# Shaping a minibinder against a heavy-metal-associated domain

The starting design was an 85-residue minibinder with three helices, set against a heavy-metal-associated domain-containing protein from an uncultured Duncaniella species. All the structures here were computed, so every effect on binding is a prediction and none is a measurement.

Target: MTFKVSGMACVHCRNRVADAVSKVCGVESADVDLGKATLTVSGDMDSDAVMEAVRVAGYEIEPVEPA

Starting binder: DPEIEALARELQRGNPEQRREGAQLAERFRQLARESDAYQEQLAAAYAAGDPRRARRALRQARRVDRQMGRVQARMEELLREVNS

A model of the two together, with the target as the first chain:
């Protein structure tokens, strides 16, 4: 499951997002790509919970529709 | 931040001027990271209090600091390219 994340300016921001998402129940892995501004999450988790965790950390997030 | 510490270690391969600038950039990044974390704590406190005005203020400050961190990181990466050239 992939999301677009706005507002990440550096590796510190990326690490903050990854840490926040890793704490969401059911998340097995979180891969944040700073250059592409994407978050890829695997696991059995609620996508709304992932998005809320990122927003509380201070970043904008929206789902990316698979083609 | 392990990525920044790795950059700082790589910059130690440079000449004395490059090593000095690399160390200064790394210290600046660490200062900014502490400021960013402090604003993030303020943001969390504002959310807990249900105070959107405090949250907006904390977020503006965090974004300002994070942009400065991005510029410092970009300069470190540029300097490493000079070291490797």
């Amino acid at each position: 499951m992939t999301f677009k994340v706005s507002g990440m300016a550096c590796v510190h921001c990326r690490n903050r997002v990854a840490d926040a998402v890793s704490k969401v129940c059911g998340v097995e892995s979180a891969d944040v790509d700073l250059g592409k501004a994407t978050l890829t999450v695997s696991g059995d988790m609620d996508s709304d919970a992932v998005m809320e965790a990122v927003r509380v950390a201070g970043y904008e997030i929206e789902p990316v529709e698979p083609a | 931040d392990p990525e920044i510490e790795a950059l700082a270690r790589e910059l130690q391969r440079g000449n004395p001027e490059q090593r000095r600038e690399g160390a200064q950039l790394a210290e600046r990044f660490r200062q900014l990271a502490r400021e960013s974390d402090a604003y993030q704590e303020q943001l969390a406190a504002a959310y807990a209090a249900g105070d959107p005005r405090r949250a907006r203020r904390a977020l503006r400050q965090a974004r300002r600091v994070d942009r400065q961190m991005g510029r410092v990181q970009a300069r470190m990466e540029e300097l490493l390219r000079e070291v490797n050239s």

The binder's N-terminal end lay against the target helix carrying Val11, His12, Arg14 and Asn15. Its second and third helices surrounded the target's Cys10, His12, Cys13 and Arg16, then continued toward a neighbouring stretch, from Val56 to Glu60. Each variant was built on the running best, initially this design, and compared with it. Mutations always refer to the binder.

## 1. Gln40→Ser and Gln68→Arg

Gln40, in the second helix, rested on the target's Arg16 and hydrogen-bonded to the backbone of Ala57. Gln68, in the third, had no lasting target contact.

The modelled interaction was essentially unchanged, and the starting design stayed. Ser40 still touched Arg16 but lost the backbone bond, while Arg68 made no steady contact. That bond seemed dispensable here, unless the mutations offset each other.

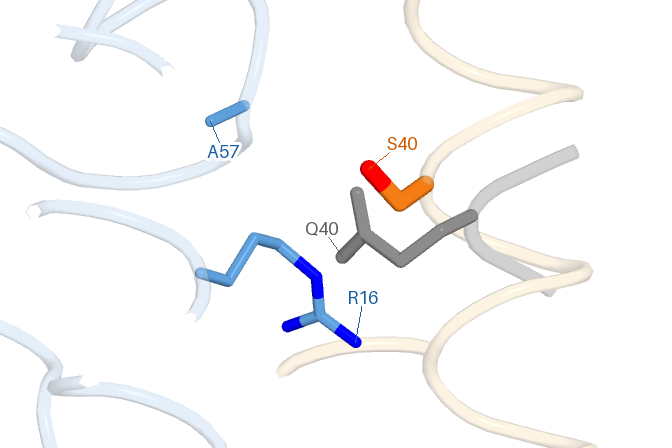
Gln40→Ser beside the target's Arg16 and Ala57, with the old side chain gray, the new one orange and target residues blue. Throughout, dashed lines are the polar contacts of just the one model drawn; the discussion ignores those that don't recur across predictions.

## 2. Leu11→Ile and Ala62→Gln

Neither Leu11, in the first helix, nor Ala62, in the third, had a steady hold on the target.

This variant was expected to be a much stronger binder, and it became the running best. Ile11 stayed off the interface, but Gln62 hydrogen-bonded to the backbone of the target's Ala57. The binder's Gln40 now lay against Ala57 and bonded to the Val56 backbone, and its Ser36 added a backbone hydrogen bond with Arg16, although Arg63 lost its salt bridge to the target's Glu60. Glutamine's longer reach was a plausible explanation, but the mutations arrived together.

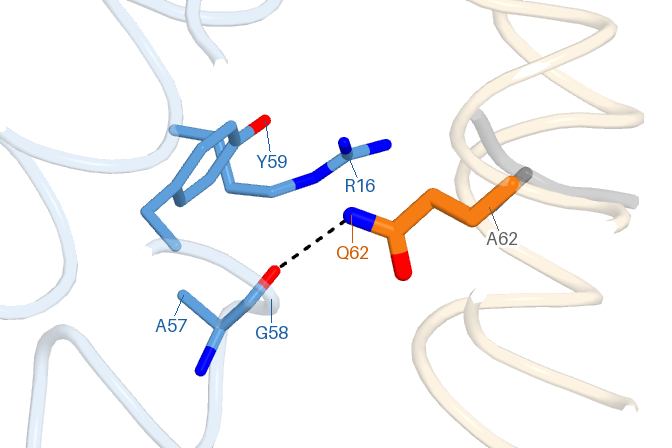
Ala62→Gln with the target's Arg16, Ala57, Gly58 and Tyr59.

## 3. Asp37→Phe and Gln40→Ala

Asp37, in the second helix, hydrogen-bonded to the target's His12 and formed a salt bridge with Arg16. Gln40 touched Arg16, Ala57 and the Val56 backbone.

By the model, this variant was far less likely to bind, and it was dropped. It had no reliable placement on the target. Neither new side chain could hydrogen-bond, so lost polar anchoring was a likely cause, perhaps compounded by the ring's bulk.

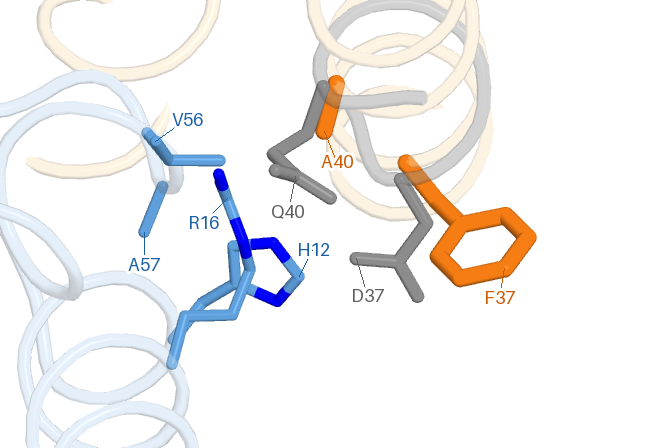
Asp37→Phe and Gln40→Ala near the target's His12, Arg16, Val56 and Ala57.

## 4. Ile4→Met and Leu43→Lys

Ile4, in the first helix, sat against the target's Val11. Leu43, in the second, only grazed the stretch from Arg55 to Gly58.

The pair was predicted to bind worse and was left behind. Met4 kept the Val11 contact, and Lys43 bonded to the Val56 backbone. However, the binder's Asp1 lost His12 and its Glu3 slipped off Val11. A loosened N-terminus may have been responsible, or a charge placed beside nonpolar residues.

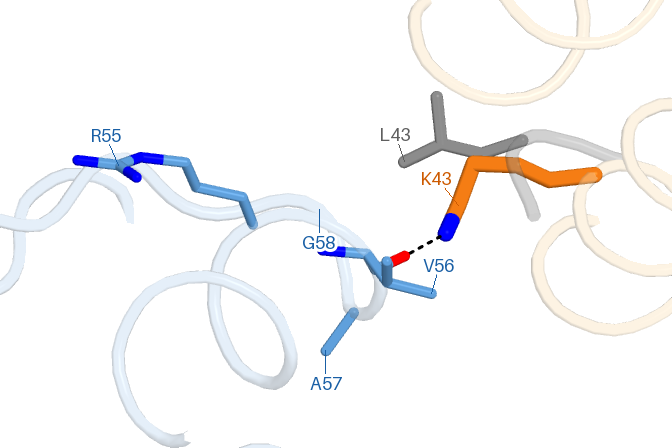
Leu43→Lys alongside the target's Arg55 to Gly58.

## 5. Ser36→Tyr and Gly70→Asn

Ser36, in the second helix, hydrogen-bonded to the target's Arg16. Gly70, in the third, brushed Ala9 and Cys10.

The modelled interaction got much weaker, so the running best stood. The binder no longer settled into a trustworthy position. Both mutations enlarged small residues close to the target, which suggested crowding without showing where.

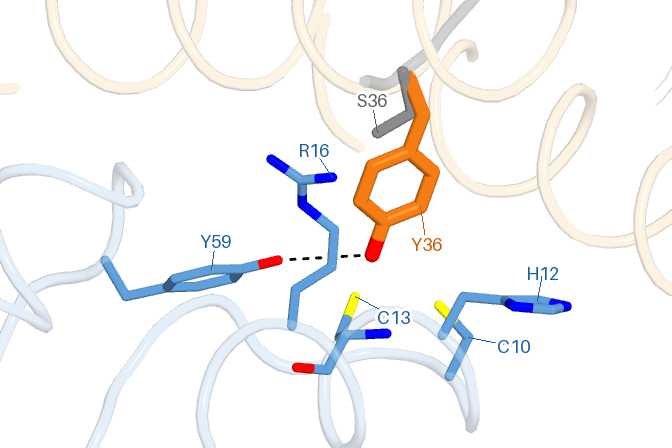
Ser36→Tyr among the target's Cys10, His12, Cys13, Arg16 and Tyr59.

## 6. Asp37→Gln and Leu43→Met

Asp37 linked the target's His12 and Arg16, while Leu43 skimmed Arg55 to Gly58.

This combination was expected to be a far weaker binder and was discarded. Met43 settled against Val56, Ala57 and Gly58, but Gln37 hardly reached Arg16. The binder's Asp1 also lost His12, and its Gln40 came off Ala57. The added nonpolar contact probably could not repay the missing salt bridge.

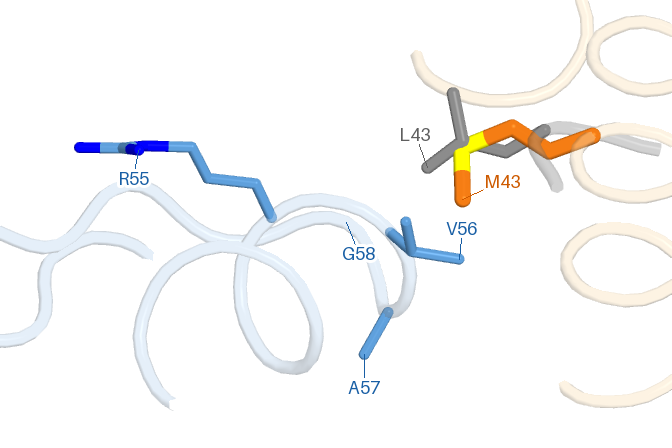
Leu43→Met next to the target's Arg55, Val56, Ala57 and Gly58.

## 7. Asp1→Leu

Asp1, in the binder's terminal loop, leaned on the target's His12 and hydrogen-bonded to it and to Asn15.

With leucine, the design was predicted to bind worse, and the mutation was not kept. Leu1 still touched His12, without hydrogen bonds. The binder's Arg63 regained Glu60, but its Ser36 lost the backbone bond with Arg16. A greasy side chain may have been ill suited to this polar edge.

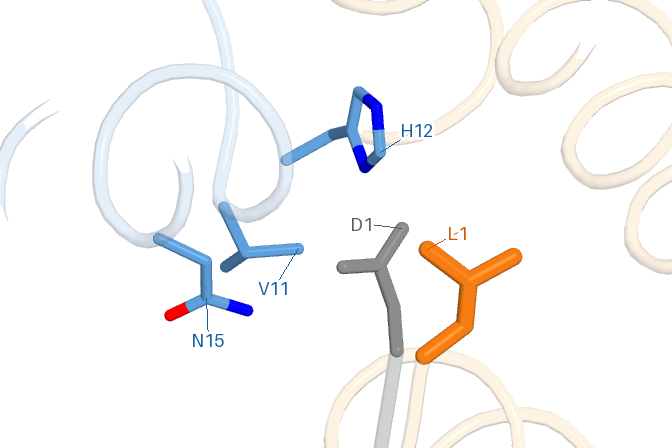
Asp1→Leu by the target's Val11, His12 and Asn15.

## 8. Ala44→Tyr

Ala44, in the second helix, made only glancing contact with the target's Val56.

The model made this variant less likely to bind, leaving the running best in place. Tyr44 lay against Val56 and Ala57, and the binder's Gln40 switched its hydrogen bonding from Val56 to Arg16 and the Ala57 backbone. Glu3 lost its bond to the target's Asn15, and Ser36 its backbone bond with Arg16. The ring apparently gained contact by disturbing the wider fit.

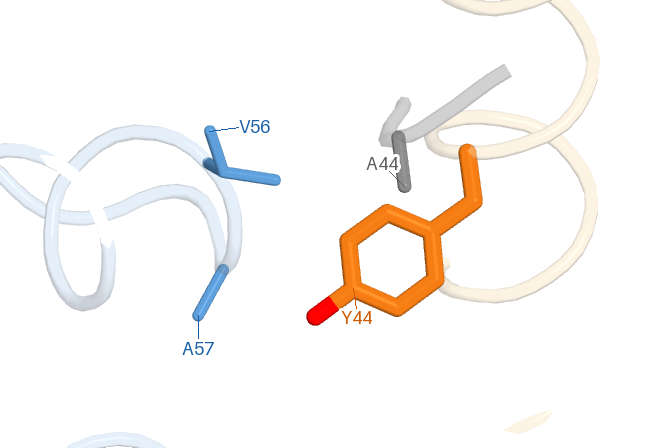
Ala44→Tyr facing the target's Val56 and Ala57.

## 9. Gln62→Glu

Gln62 hydrogen-bonded to the backbone of the target's Ala57.

The variant was predicted to bind much worse, so glutamine stayed. Glu62 formed a salt bridge with Arg16 in place of the Ala57 bond, and the backbone bonds linking the binder's Ser36 to Arg16 and Gln40 to Val56 disappeared. Glutamine's amide can donate a hydrogen bond to a backbone carbonyl, which the similarly shaped glutamate cannot. A third acid near Arg16, joining the binder's Asp37 and Asp66, may also have been too many.

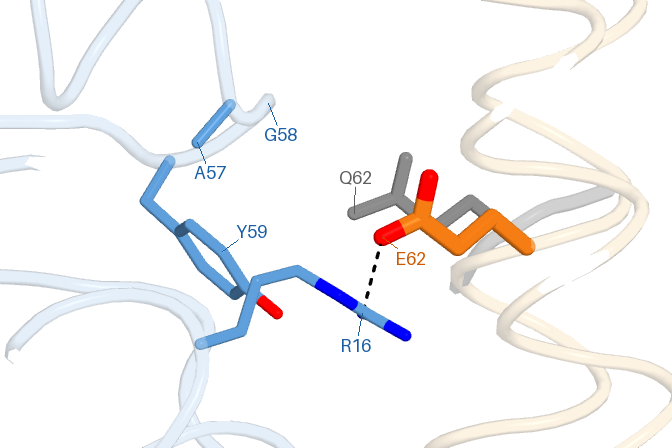
Gln62→Glu with the target's Arg16 and Ala57 to Tyr59.

## 10. Asp37→Ser

Here Asp37, the partner of the target's His12 and Arg16, was changed alone.

The modelled interaction weakened, and aspartate was retained. Ser37 only brushed those residues, and the binder's Ser36 lost its backbone bond with Arg16. A short, neutral hydroxyl seemed unable to stand in for the carboxylate.

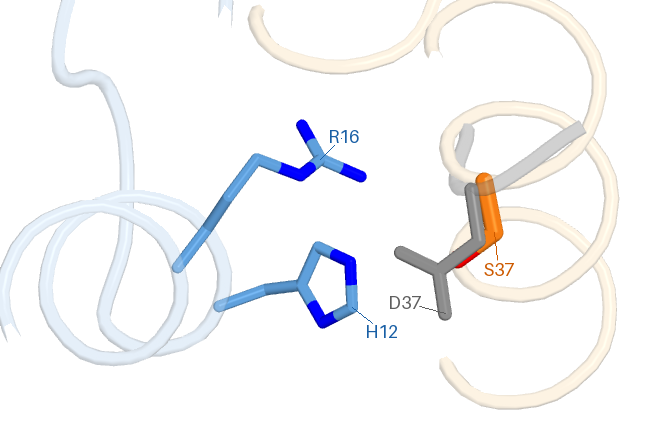
Asp37→Ser opposite the target's His12 and Arg16.

## 11. Glu3→Asn

Glu3, in the first helix, lay on the target's Val11, formed a salt bridge with Arg14 and hydrogen-bonded to Asn15.

Asparagine was expected to give a weaker binder and was not adopted. Asn3 kept Val11 and hydrogen-bonded to Arg14, but the salt bridge and Asn15 bond were gone, and the binder's Asp1 lost His12. Glutamate's charge and reach probably both mattered.

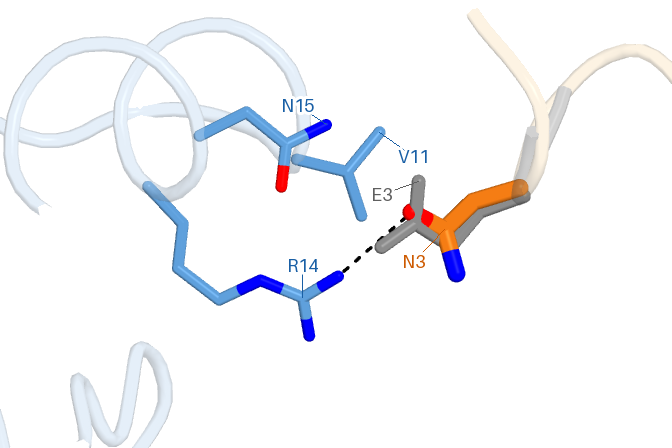
Glu3→Asn near the target's Val11, Arg14 and Asn15.

## 12. Ala44→Gly

Ala44 offered just a methyl group, lightly touching the target's Val56.

Without it, the design was predicted to bind worse, so alanine remained. Gly44 had no steady contact, the binder's Gln40 came off Ala57, and its Ser36 lost the backbone bond with Arg16. Glycine may have loosened the helix. With tyrosine also disfavored, this position seemed to suit a small helix former.

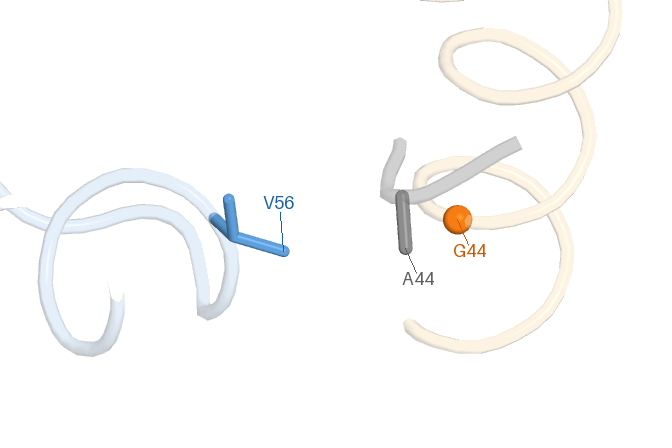
Ala44→Gly beside the target's Val56.

## 13. Asp1→Glu and Ser36→Asp

Asp1 bonded to the target's His12 and Asn15, and Ser36 to Arg16.

The double mutant was much less likely to bind, by the model, and was set aside. Glu1 kept its hydrogen bonds and added contact with Val11, while Asp36 engaged His12 and formed a salt bridge with Arg16. Meanwhile, the binder's Asp66 lost its own bridge to Arg16. As with Glu62, an extra acid may have competed for an arginine that already had partners, though Glu1 could have contributed.

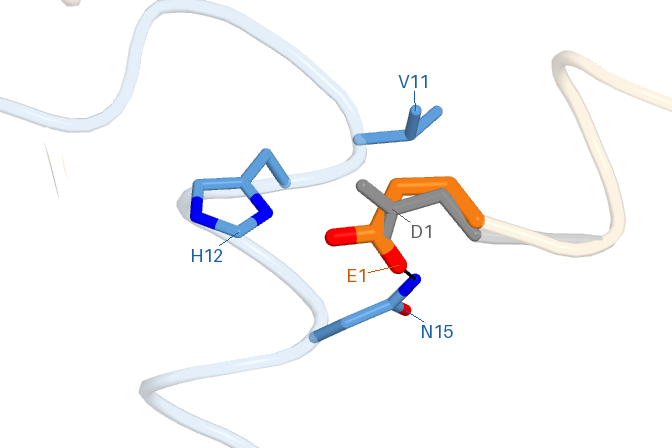
Asp1→Glu with the target's Val11, His12 and Asn15.

## 14. Asp1→Ser

Asp1, still resting on the target's His12 and bonded to it and Asn15, was again changed alone.

The modelled interaction got stronger, and this variant became the running best. Ser1 merely grazed Val11 and Asn15, so the contacts did not explain the gain. Given the leucine result, perhaps the chain end preferred something small and polar, with aspartate's bonds not repaying the cost of pulling its charge from water.

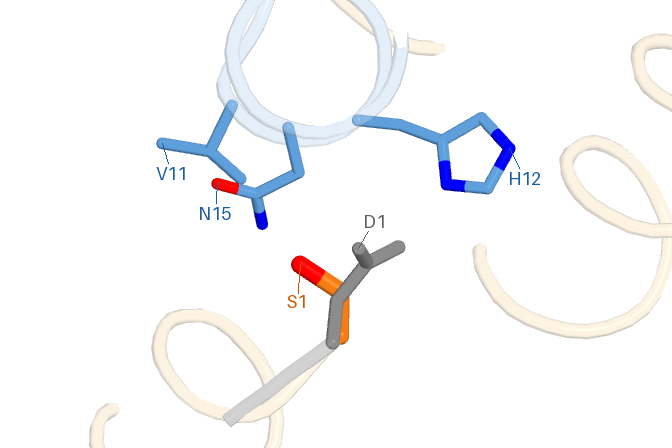
Asp1→Ser near the target's Val11, His12 and Asn15.

## 15. Asp37→Gly

In the new running best, Asp37 still held the target's His12 and Arg16.

Removing its side chain was predicted to make binding far worse, and the variant was dropped. Gly37 scarcely touched Arg16, and the binder's Ala33 lost contact with His12. Every replacement here had removed the carboxylate, and glycine probably added the cost of a less stable helix.

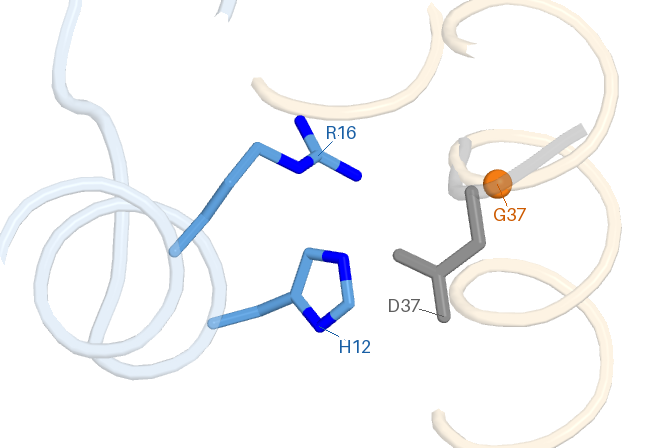
Asp37→Gly facing the target's His12 and Arg16.

## 16. Gln40→Tyr

Gln40 lay against the target's Arg16 and Ala57 and hydrogen-bonded to the Val56 backbone.

This variant was expected to be a weaker binder, so it went no further. Tyr40 kept the Arg16 and Ala57 contacts without the bond. Because serine had been tolerated in the starting design, the ring's bulk may have mattered as much as the lost bond.

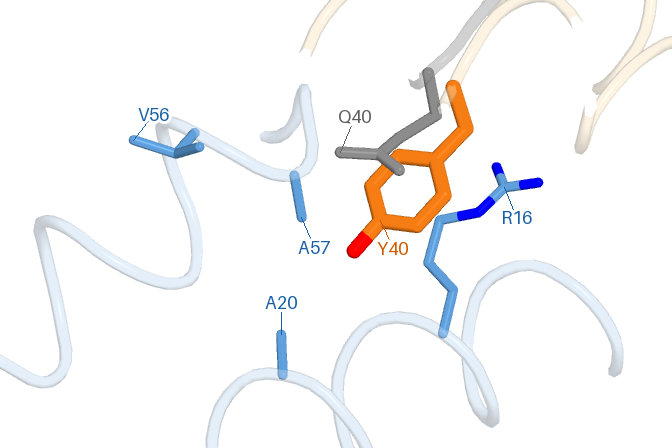
Gln40→Tyr among the target's Arg16, Ala20, Val56 and Ala57.

## 17. Glu3→Met

Glu3 combined nonpolar contact with the target's Val11 and polar links to Arg14 and Asn15.

Methionine made binding less likely in the model, and glutamate stayed. Met3 preserved only the Val11 contact. Asparagine had offered polarity and methionine length, but neither supplied the negative charge that Arg14 appeared to favor.

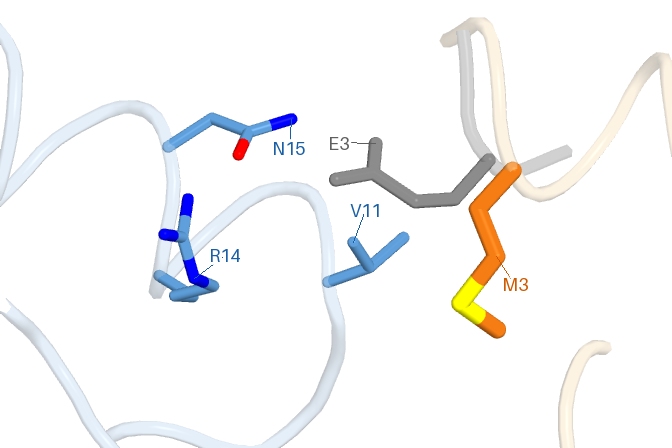
Glu3→Met beside the target's Val11, Arg14 and Asn15.

## 18. Ile11→Leu and Tyr47→Lys

Ile11, here returned to its original leucine, had no steady target contact. Tyr47, in the second helix, rested on the target's Val56.

The modelled interaction became weaker, and neither mutation was carried forward. Leu11 remained away from the target, while Lys47 gave up Val56 for a hydrogen bond to the Arg55 backbone. Losing the aromatic cover on valine was a plausible cause, though an effect of Leu11 on the binder's fold could not be excluded.

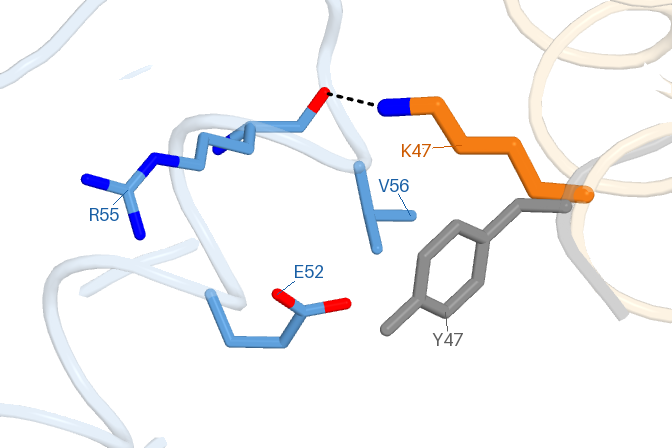
Tyr47→Lys near the target's Glu52, Arg55 and Val56.

## 19. Gly70→Tyr

Gly70 sat just within reach of the target's Ala9 and Cys10.

The variant was predicted to bind worse, and the running best held. Tyr70 met Ala9, but the binder's Phe29 and Gln73 both lost Cys10, and its Asp66 lost a hydrogen bond to the target's Tyr59. The ring probably wedged these surfaces apart.

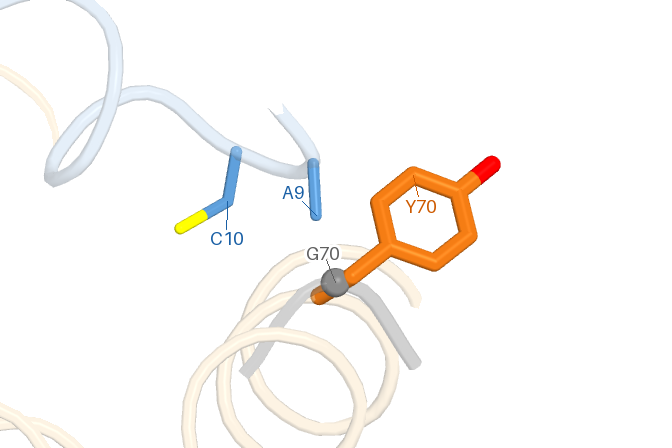
Gly70→Tyr against the target's Ala9 and Cys10.

## What this target wants from a binder

The overall best was variant 14, carrying Asp1→Ser, Leu11→Ile and Ala62→Gln. It was predicted to bind far better than the starting design, with a confidently modelled interface.

Final binder: SPEIEALAREIQRGNPEQRREGAQLAERFRQLARESDAYQEQLAAAYAAGDPRRARRALRQQRRVDRQMGRVQARMEELLREVNS

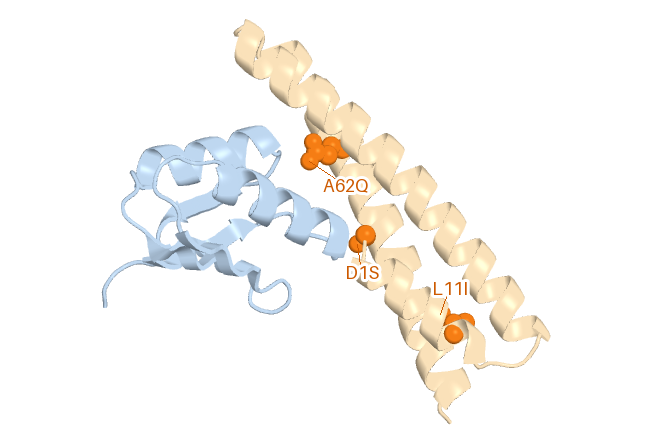
The final complex, with the target pale blue, the binder pale orange and side chains that differ from the start as orange spheres.

The predictions favored well-placed acids: the binder's Asp37 between the target's His12 and Arg16, and its Glu3 facing Arg14 and Asn15. They also favored neutral amides reaching the target's backbone, with Gln62 bonding to Ala57 and, less decisively, Gln40 to Val56.

Nonpolar contact came from the binder's Ile4 on Val11 and Tyr47 on Val56, each changed only alongside another mutation. Its Phe29, Ala33, Met69 and Gln73 covered the target's Cys10 to His12, while Asp66 paired with Arg16, Leu59 touched Gly58 and Arg63 paired with Glu60. These were never mutated, so their importance rested on the structures alone.

Elsewhere on the binder, the predictions favored small residues: serine at position 1, alanine at 44, glycine at 70 and, more tentatively, serine at 36. They argued against extra acids around the target's Arg16, glycine at 37 or 44, aromatic rings in tight spots, and new contacts bought at the expense of existing ones.